# A helical minibinder against a bacterial DM2 domain

A tryptophan stands on one helix of the target, a bacterial DM2 domain-containing protein. Its indole offers a binder both a broad nonpolar face and a hydrogen bond donor, in a site where hydrophobic side chains mingle with lysines and arginines.

Target sequence: MAKSNSAFMRPMNISEELAAVVGSGPMPRSEVVKKLWVYIKKNNLQDPMNKRNINADDNLKKVFGGKATVSMFEMTKLVSKHLS

The starting binder is a helical miniprotein of 64 residues: ETYEEIREEYARMVEEFIAEHPLPADALLMVLAIVEYAKMNGLSPRELRSLMREMMRRVEEEAQ

Predicted complex (target, then binder):
Amino acid sequence: MAKSNSAFMRPMNISEELAAVVGSGPMPRSEVVKKLWVYIKKNNLQDPMNKRNINADDNLKKVFGGKATVSMFEMTKLVSKHLS
Amino acid sequence: ETYEEIREEYARMVEEFIAEHPLPADALLMVLAIVEYAKMNGLSPRELRSLMREMMRRVEEEAQ
């Protein structure tokens, strides 16, 4: 892991919209992801019929560009736009 | 013992992906999300590898 001290570990700035979900930055992507899943689980946002799908609450809809349901793969693409 | 083997396999797979692939920011986040999802749901290394291959396919399709 010493050679992996890359963008992977770099603290990222967090948009206002994403901060409502994961908290204020800066924080590394790994921390963003952990807090994102904590929020999703705490608020029961996983689709019970398909846990890879996320049903957005009002906060997450702002991050998802207004989409109500996205797959976890789509979620990461949308969240990435809120990191800088 | 099984948990330790799964953790080592997860770490190795992530290291290989990062070392071998110049990933855009959303692909990197996708790797992290898949790993965390796998940990929370107790996925086998085989299942994790399947998700990583699906992620790689999506990343390659977008790069074209």

All structures and binding outcomes here are computed predictions, not experimental measurements.

At the start, the binder's second helix makes most of the contacts. Its Glu36, Tyr37 and Met40 surround that tryptophan, target Trp37, while its Leu29 lies among target Arg29, Val33, Thr76, Val79, Ser80 and Leu83. The first helix touches target Phe8, and the third reaches target Arg52, Phe73 and Lys77. Each candidate mutates the binder and is compared with the baseline, the best design so far.

## Ala25 to Asp and Tyr37 to Glu

Mutating Ala25 to Asp and Tyr37 to Glu, both in the second helix, is predicted to destabilize the complex. The candidate cannot be placed reliably on the target, so its contacts are unknown. Binder Ala25 only grazes target Arg29, whereas Tyr37 lies against target Trp37, Lys51 and Met72, making the lost ring the likelier cause.

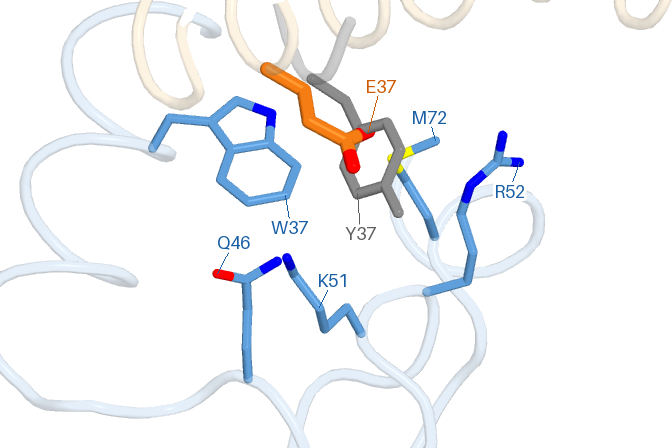
Binder Tyr37 to Glu, with the old side chain in gray, the new one in orange, and target Trp37, Lys51, Arg52 and Met72 in blue. Here and below, any dashes link polar atoms that lie close in one sampled model; the text goes by what most predictions agree on, which may be fewer bonds.

## Leu28 to Phe and Tyr37 to Phe

With Leu28 to Phe and Tyr37 to Phe, the candidate ranks about level with the baseline and is set aside. Either side chain at binder position 28, in the second helix, meets target Phe8. Binder Phe37 keeps the tyrosine's partners and adds target Arg52, suggesting that the ring suffices in this setting.

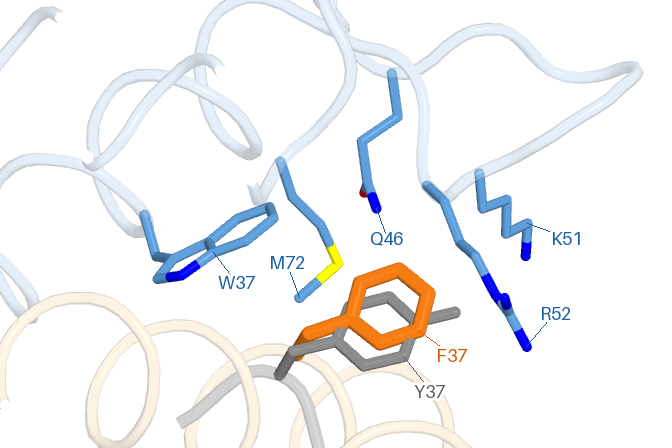
Binder Tyr37 to Phe, with target Trp37, Lys51, Arg52 and Met72.

## Val14 to Glu and Ala25 to Leu

The predicted effect of Val14 to Glu, in the first helix, with Ala25 to Leu is neutral, and neither is kept. Binder position 14 loses a faint contact with target Phe8, while the larger Leu25 reaches target Phe8 and Arg29. Elsewhere, binder Leu51 gains target Met72 and Leu29 loses target Leu83, so gains and losses may cancel.

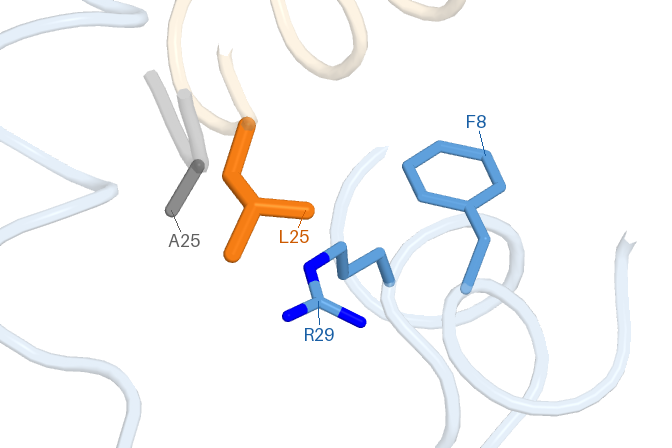
Binder Ala25 to Leu, with target Phe8 and Arg29.

## Tyr37 to Phe and Met40 to Gln

Pairing Tyr37 to Phe with Met40 to Gln leaves predicted stability about the same, so the baseline stays. Binder Phe37 again preserves the ring's contacts. One helical turn along, Gln40 retains the methionine's contact with target Lys41 but not with Trp37.

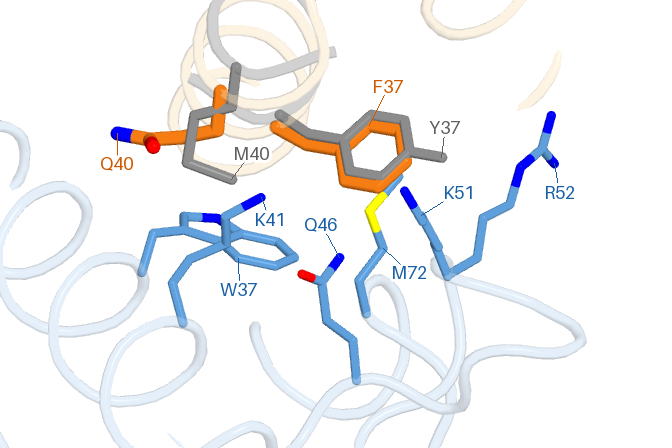
Binder Tyr37 to Phe and Met40 to Gln, with target Trp37, Lys41, Lys51 and Met72.

## Ala33 to Gly and Glu36 to Met

Ala33 to Gly and Glu36 to Met, both in the second helix, make little difference to the ranking and are dropped. Binder Gly33 lacks the alanine's backbone hydrogen bond to target Trp37, though binder Asn41 gains hydrogen bonds to target Lys41 and Gln46. Binder Met36 covers target Val33, Lys34 and Trp37 as glutamate does, which suggests that reach matters more than charge there.

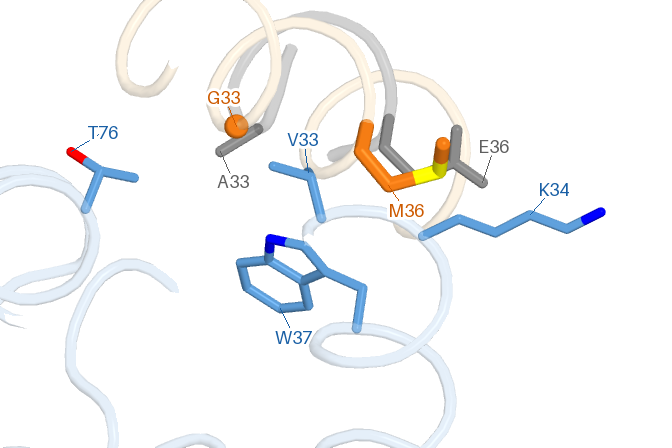
Binder Glu36 to Met and Ala33 to Gly, with target Val33, Lys34, Trp37 and Thr76.

## Met30 to Ala and Asn41 to Arg

A candidate with Met30 to Ala and Asn41 to Arg is expected to bind about as well as the baseline, which stands. Shortening binder position 30 removes second-helix contacts with target Phe73 and Lys77 at no evident net cost. Binder Arg41, like the asparagine, merely brushes target Lys51.

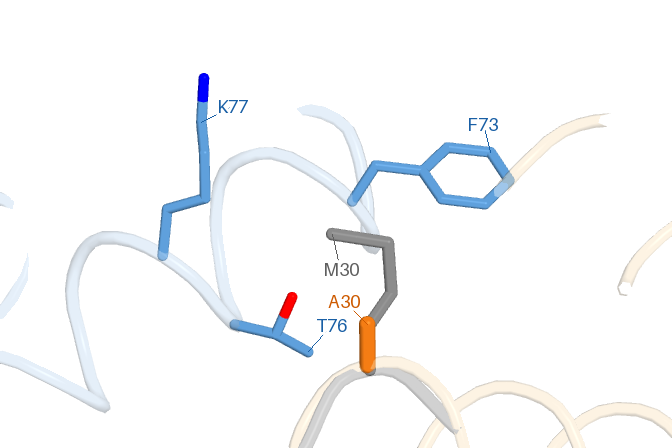
Binder Met30 to Ala, with target Phe73, Thr76 and Lys77.

## Leu32 to Phe

Leu32 to Phe, in the second helix, has no appreciable predicted effect and is not retained. The ring keeps the leucine's contacts with target Phe8, Ser30 and Val33 but loses Arg29. The extra bulk seems to fit without adding anything.

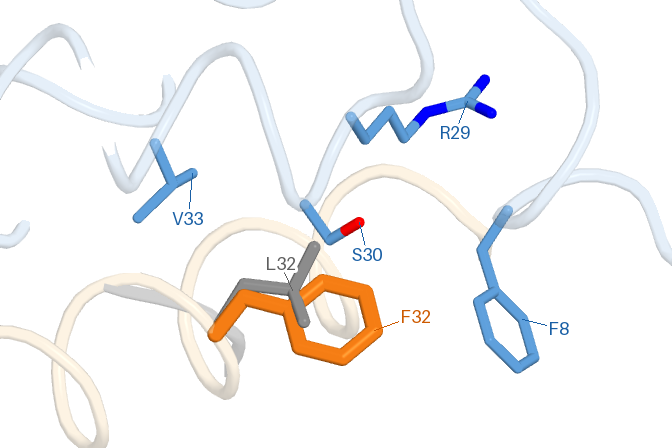
Binder Leu32 to Phe, with target Phe8, Arg29, Ser30 and Val33.

## Met30 to Gln and Ala33 to Asp

Met30 to Gln with Ala33 to Asp ranks about the same, leaving the starting design as the baseline. Binder Asp33 forms a salt bridge with target Arg29 and a hydrogen bond to Thr76, while Gln30 trades target Phe73 and Lys77 for Thr76. Binder Leu29 loses target Val33, Thr76 and Val79, so satisfying the new charge may come at the expense of hydrophobic packing.

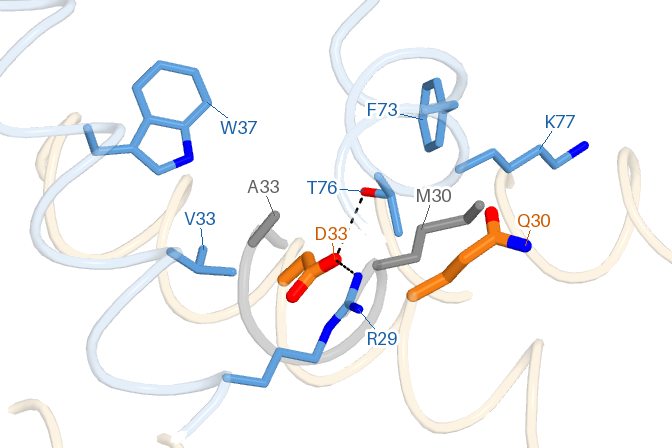
Binder Ala33 to Asp and Met30 to Gln, with target Arg29, Val33, Phe73, Thr76 and Lys77.

## Glu8 to Ala and Asp26 to Tyr

Glu8 to Ala and Asp26 to Tyr together are predicted to stabilize the complex greatly, and this candidate becomes the baseline. In the binder's second helix, Asp26 only skims target Thr76, Lys77 and Ser80, whereas Tyr26 rests against Lys77. An aromatic ring can suit a lysine by covering its long hydrocarbon stem.

Binder position 8, in the first helix, has no lasting target contact before or after. Nearby, however, Ala11 and Glu15 now meet target Phe8. Binder Met30 also gains target Thr76, while Leu32 loses target Val33 and Ala33 loses its hydrogen bond to target Trp37. The binder appears to settle differently, and the credit cannot be assigned to either mutation alone.

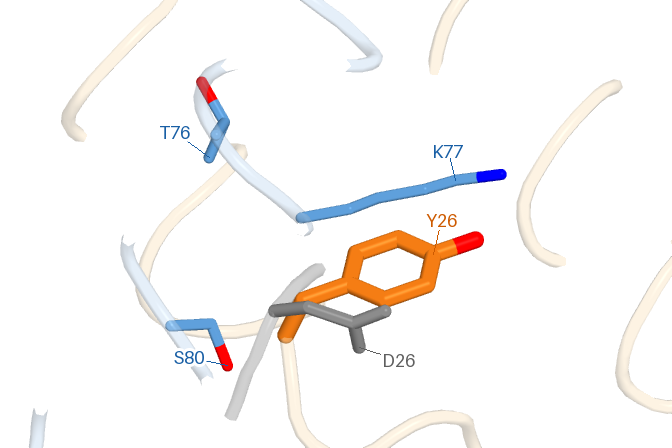
Binder Asp26 to Tyr, with target Thr76, Lys77 and Ser80.

## Leu23 to Gly and Leu28 to Phe

The predicted effect of Leu23 to Gly with Leu28 to Phe is positive, and both join the baseline. Binder Phe28 keeps the leucine's current contacts with target Phe8 and Arg29 and extends to Ala7. Position 23, in a binder loop, makes no regular target contact as either residue. The broader ring may help, but it was part of a neutral pair earlier, so the more flexible loop or the changed baseline may matter too.

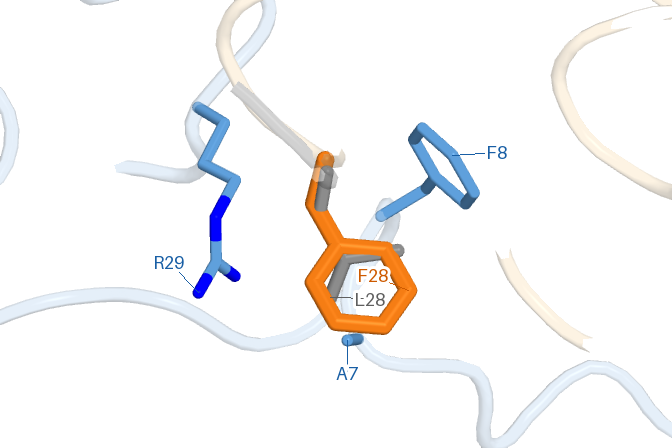
Binder Leu28 to Phe, with target Ala7, Phe8 and Arg29.

## Tyr37 to Phe

Made alone on this baseline, Tyr37 to Phe ranks worse, and tyrosine stays. Both rings touch target Trp37, Lys51, Arg52 and Met72, so the contacts do not explain the drop. The hydroxyl may suit these partly polar surroundings, although its removal was tolerated in paired mutations of the starting design.

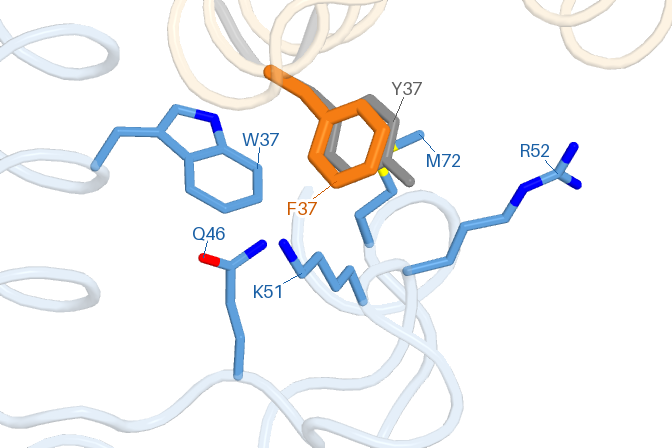
Binder Tyr37 to Phe, with target Trp37, Gln46, Lys51, Arg52 and Met72.

## Arg58 to Val and Glu62 to His

With Arg58 to Val and Glu62 to His in the third helix, the candidate is expected to be a much weaker binder and is discarded. The long binder Arg58 lies against target Phe73, which valine scarcely reaches. Histidine cannot replace the salt bridge from binder Glu62 to target Lys77. Either loss could be responsible, and binder Asn41 also loses a hydrogen bond to target Gln46.

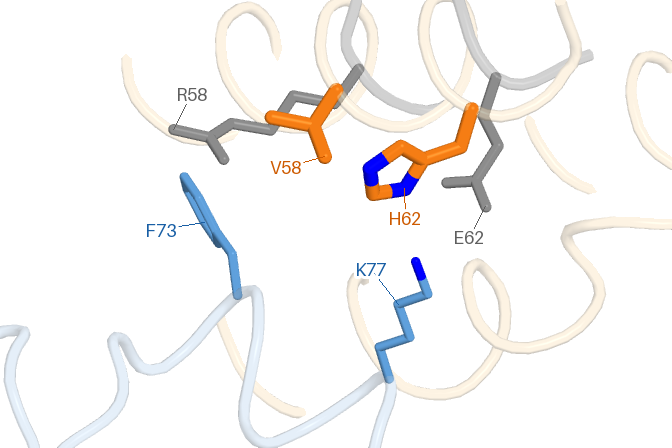
Binder Glu62 to His and Arg58 to Val, with target Phe73 and Lys77.

## Ala33 to Ile and Tyr37 to Leu

Ala33 to Ile with Tyr37 to Leu is predicted to destabilize the complex severely, so the baseline holds. Binder Ala33 sits against target Val33 and Thr76, and isoleucine adds target Trp37, Met72 and Met75. Yet binder Leu37 gives up target Lys51 and Arg52, Ile34 loses target Phe73, and Glu36 loses target Lys34. The branched isoleucine may crowd its neighbors out of place, though the missing ring could also be to blame.

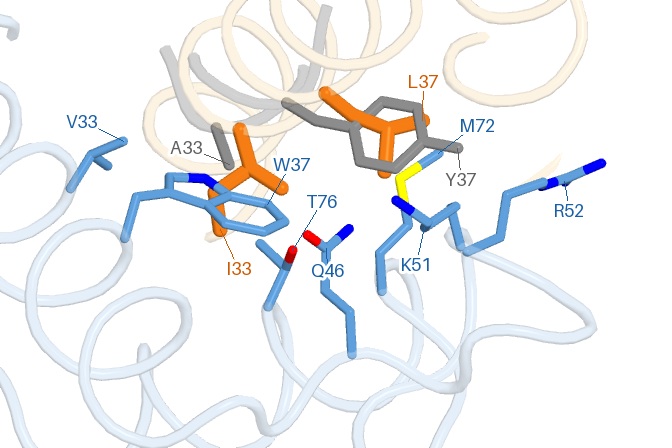
Binder Tyr37 to Leu and Ala33 to Ile, with target Val33, Trp37, Lys51, Arg52, Met72 and Thr76.

## Met40 to Gln

On its own, Met40 to Gln ranks better and enters the baseline. Binder Gln40 stays against target Trp37 and replaces the methionine's packing against target Lys41 with a backbone hydrogen bond. Glutamine offers similar length with a polar tip, which plausibly suits this edge of the site. Its earlier neutral showing came on a different baseline, alongside Phe37, and without its contact to the tryptophan.

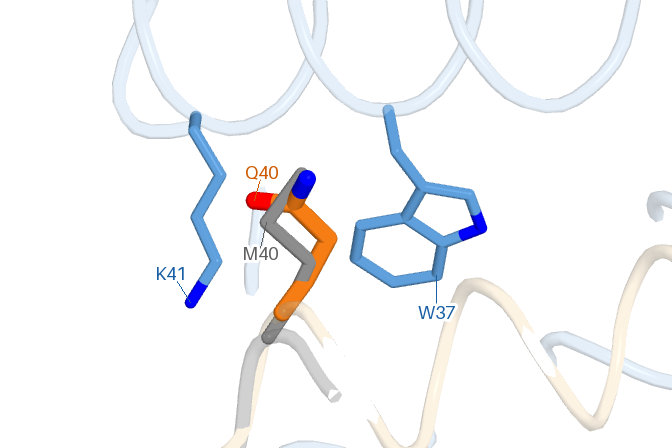
Binder Met40 to Gln, with target Trp37 and Lys41.

## Ala33 to Asp

The predicted effect of Ala33 to Asp alone is strongly negative, and alanine remains. The aspartate loses the contacts with target Val33 and Thr76 and finds no lasting partner, while binder Gln40 loses its hydrogen bond to target Lys41. A charge here is probably costly unless compensated, as it may have been by target Arg29 in the earlier candidate with Gln30.

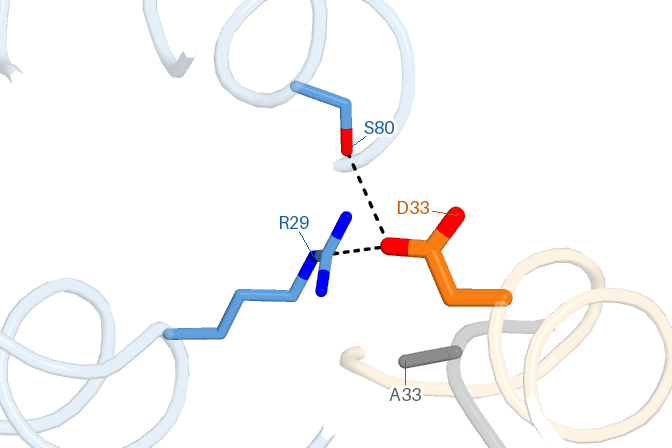
Binder Ala33 to Asp, with the old binder overlaid on the new pose and target Arg29 and Ser80 shown.

## Ala25 to Asp

Ala25 to Asp leaves predicted binding essentially unchanged and is not adopted. Neither side chain engages the target consistently. This supports the inference that Tyr37 to Glu caused the decline when the two were combined, although the baseline has since changed.

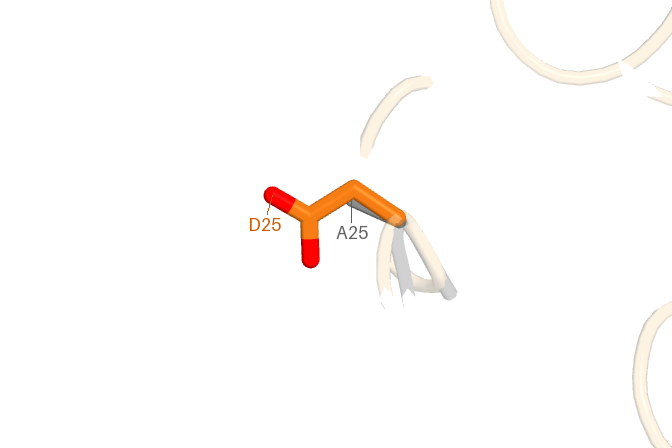
Binder Ala25 to Asp, with no target residue near enough to be drawn.

## Ala33 to Asp and Asn41 to Gln

Combining Ala33 to Asp with Asn41 to Gln ranks far worse, and neither is kept. The modelled complex is too uncertain to show whether binder Gln41 preserves the asparagine's hydrogen bonds to target Lys41 and Gln46. Asp33 alone produces a large drop on this baseline, so little can be concluded about the glutamine.

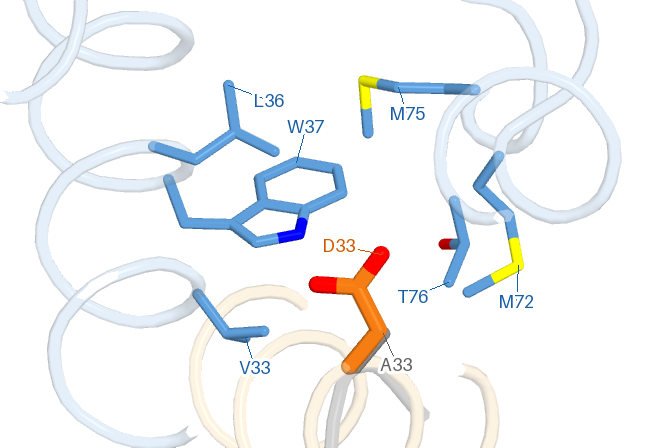
Binder Ala33 to Asp, with the candidate overlaid on the baseline's pose beside target Val33, Trp37, Met72 and Thr76.

## Ala33 to Ser and Met55 to Leu

The candidate carrying Ala33 to Ser and Met55 to Leu is expected to be a far weaker binder and is rejected. Binder Ser33 hydrogen bonds to target Trp37 and Thr76 but leaves Val33, and Leu55, in the third helix, loses the methionine's light touch on target Phe73. Farther away, binder Glu15 loses target Phe8, and Phe28 loses target Ala7 and Arg29. The new hydrogen bonds apparently fail to offset a poorer fit, to which either mutation may contribute.

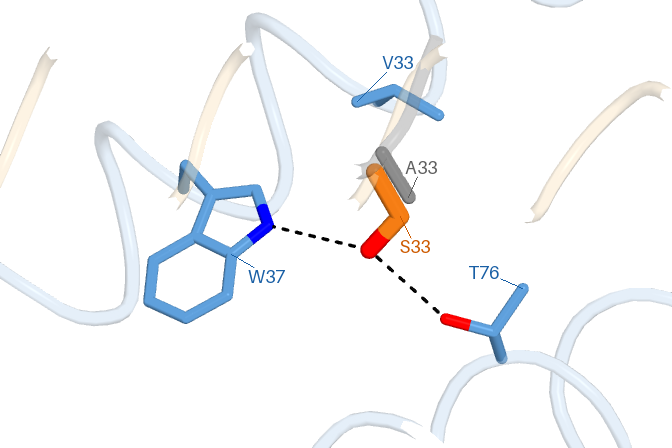
Binder Ala33 to Ser, with target Val33, Trp37 and Thr76.

## The resulting design

The best design carries Glu8 to Ala, Leu23 to Gly, Asp26 to Tyr, Leu28 to Phe and Met40 to Gln. It ranks far better than the start, and its interface is predicted with confidence.

Its sequence: ETYEEIRAEYARMVEEFIAEHPGPAYAFLMVLAIVEYAKQNGLSPRELRSLMREMMRRVEEEAQ

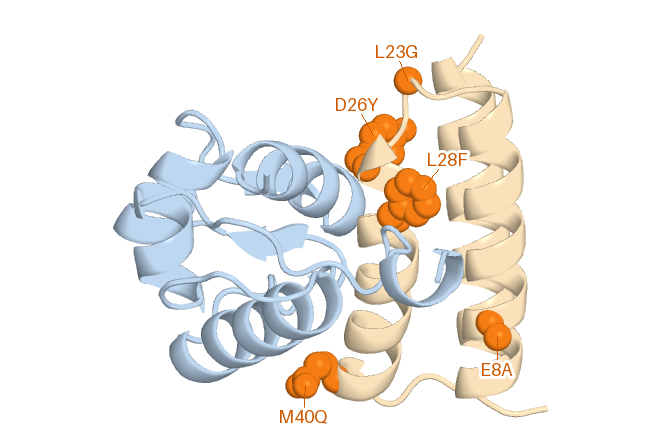
The whole final complex, with the target in pale blue, the binder in pale orange, and side chains that differ from the start as orange spheres.

## What this target wants from a binder

The predictions favor a central helix with a nonpolar face, here binder Leu29, Leu32, Ala33 and Ile34, laid across target Phe8, Val33, Phe73 and Thr76. Binder position 33 does best small and nonpolar. Position 37 favors an aromatic ring against target Trp37, preferably tyrosine, followed by polar Gln40 and Asn41 toward target Lys41 and Gln46.

Aromatic residues at binder positions 26 and 28, facing target Lys77 and the Phe8 loop, also feature in the favored designs, though each arrived with a second mutation. On the third helix, the predictions favor keeping long, charged side chains: Arg58 against target Phe73 and Glu62 paired with target Lys77. Binder Glu54, never varied, adds a salt bridge with target Arg52.

Binder positions 25, 30, 32 and 36 appear more tolerant. The predictions argue against an unpaired charge at 33, removing the ring at 37, and replacing Arg58 and Glu62 together. On evidence from paired mutations only, they also disfavor bulk or a hydroxyl at 33, even when these bring new contacts.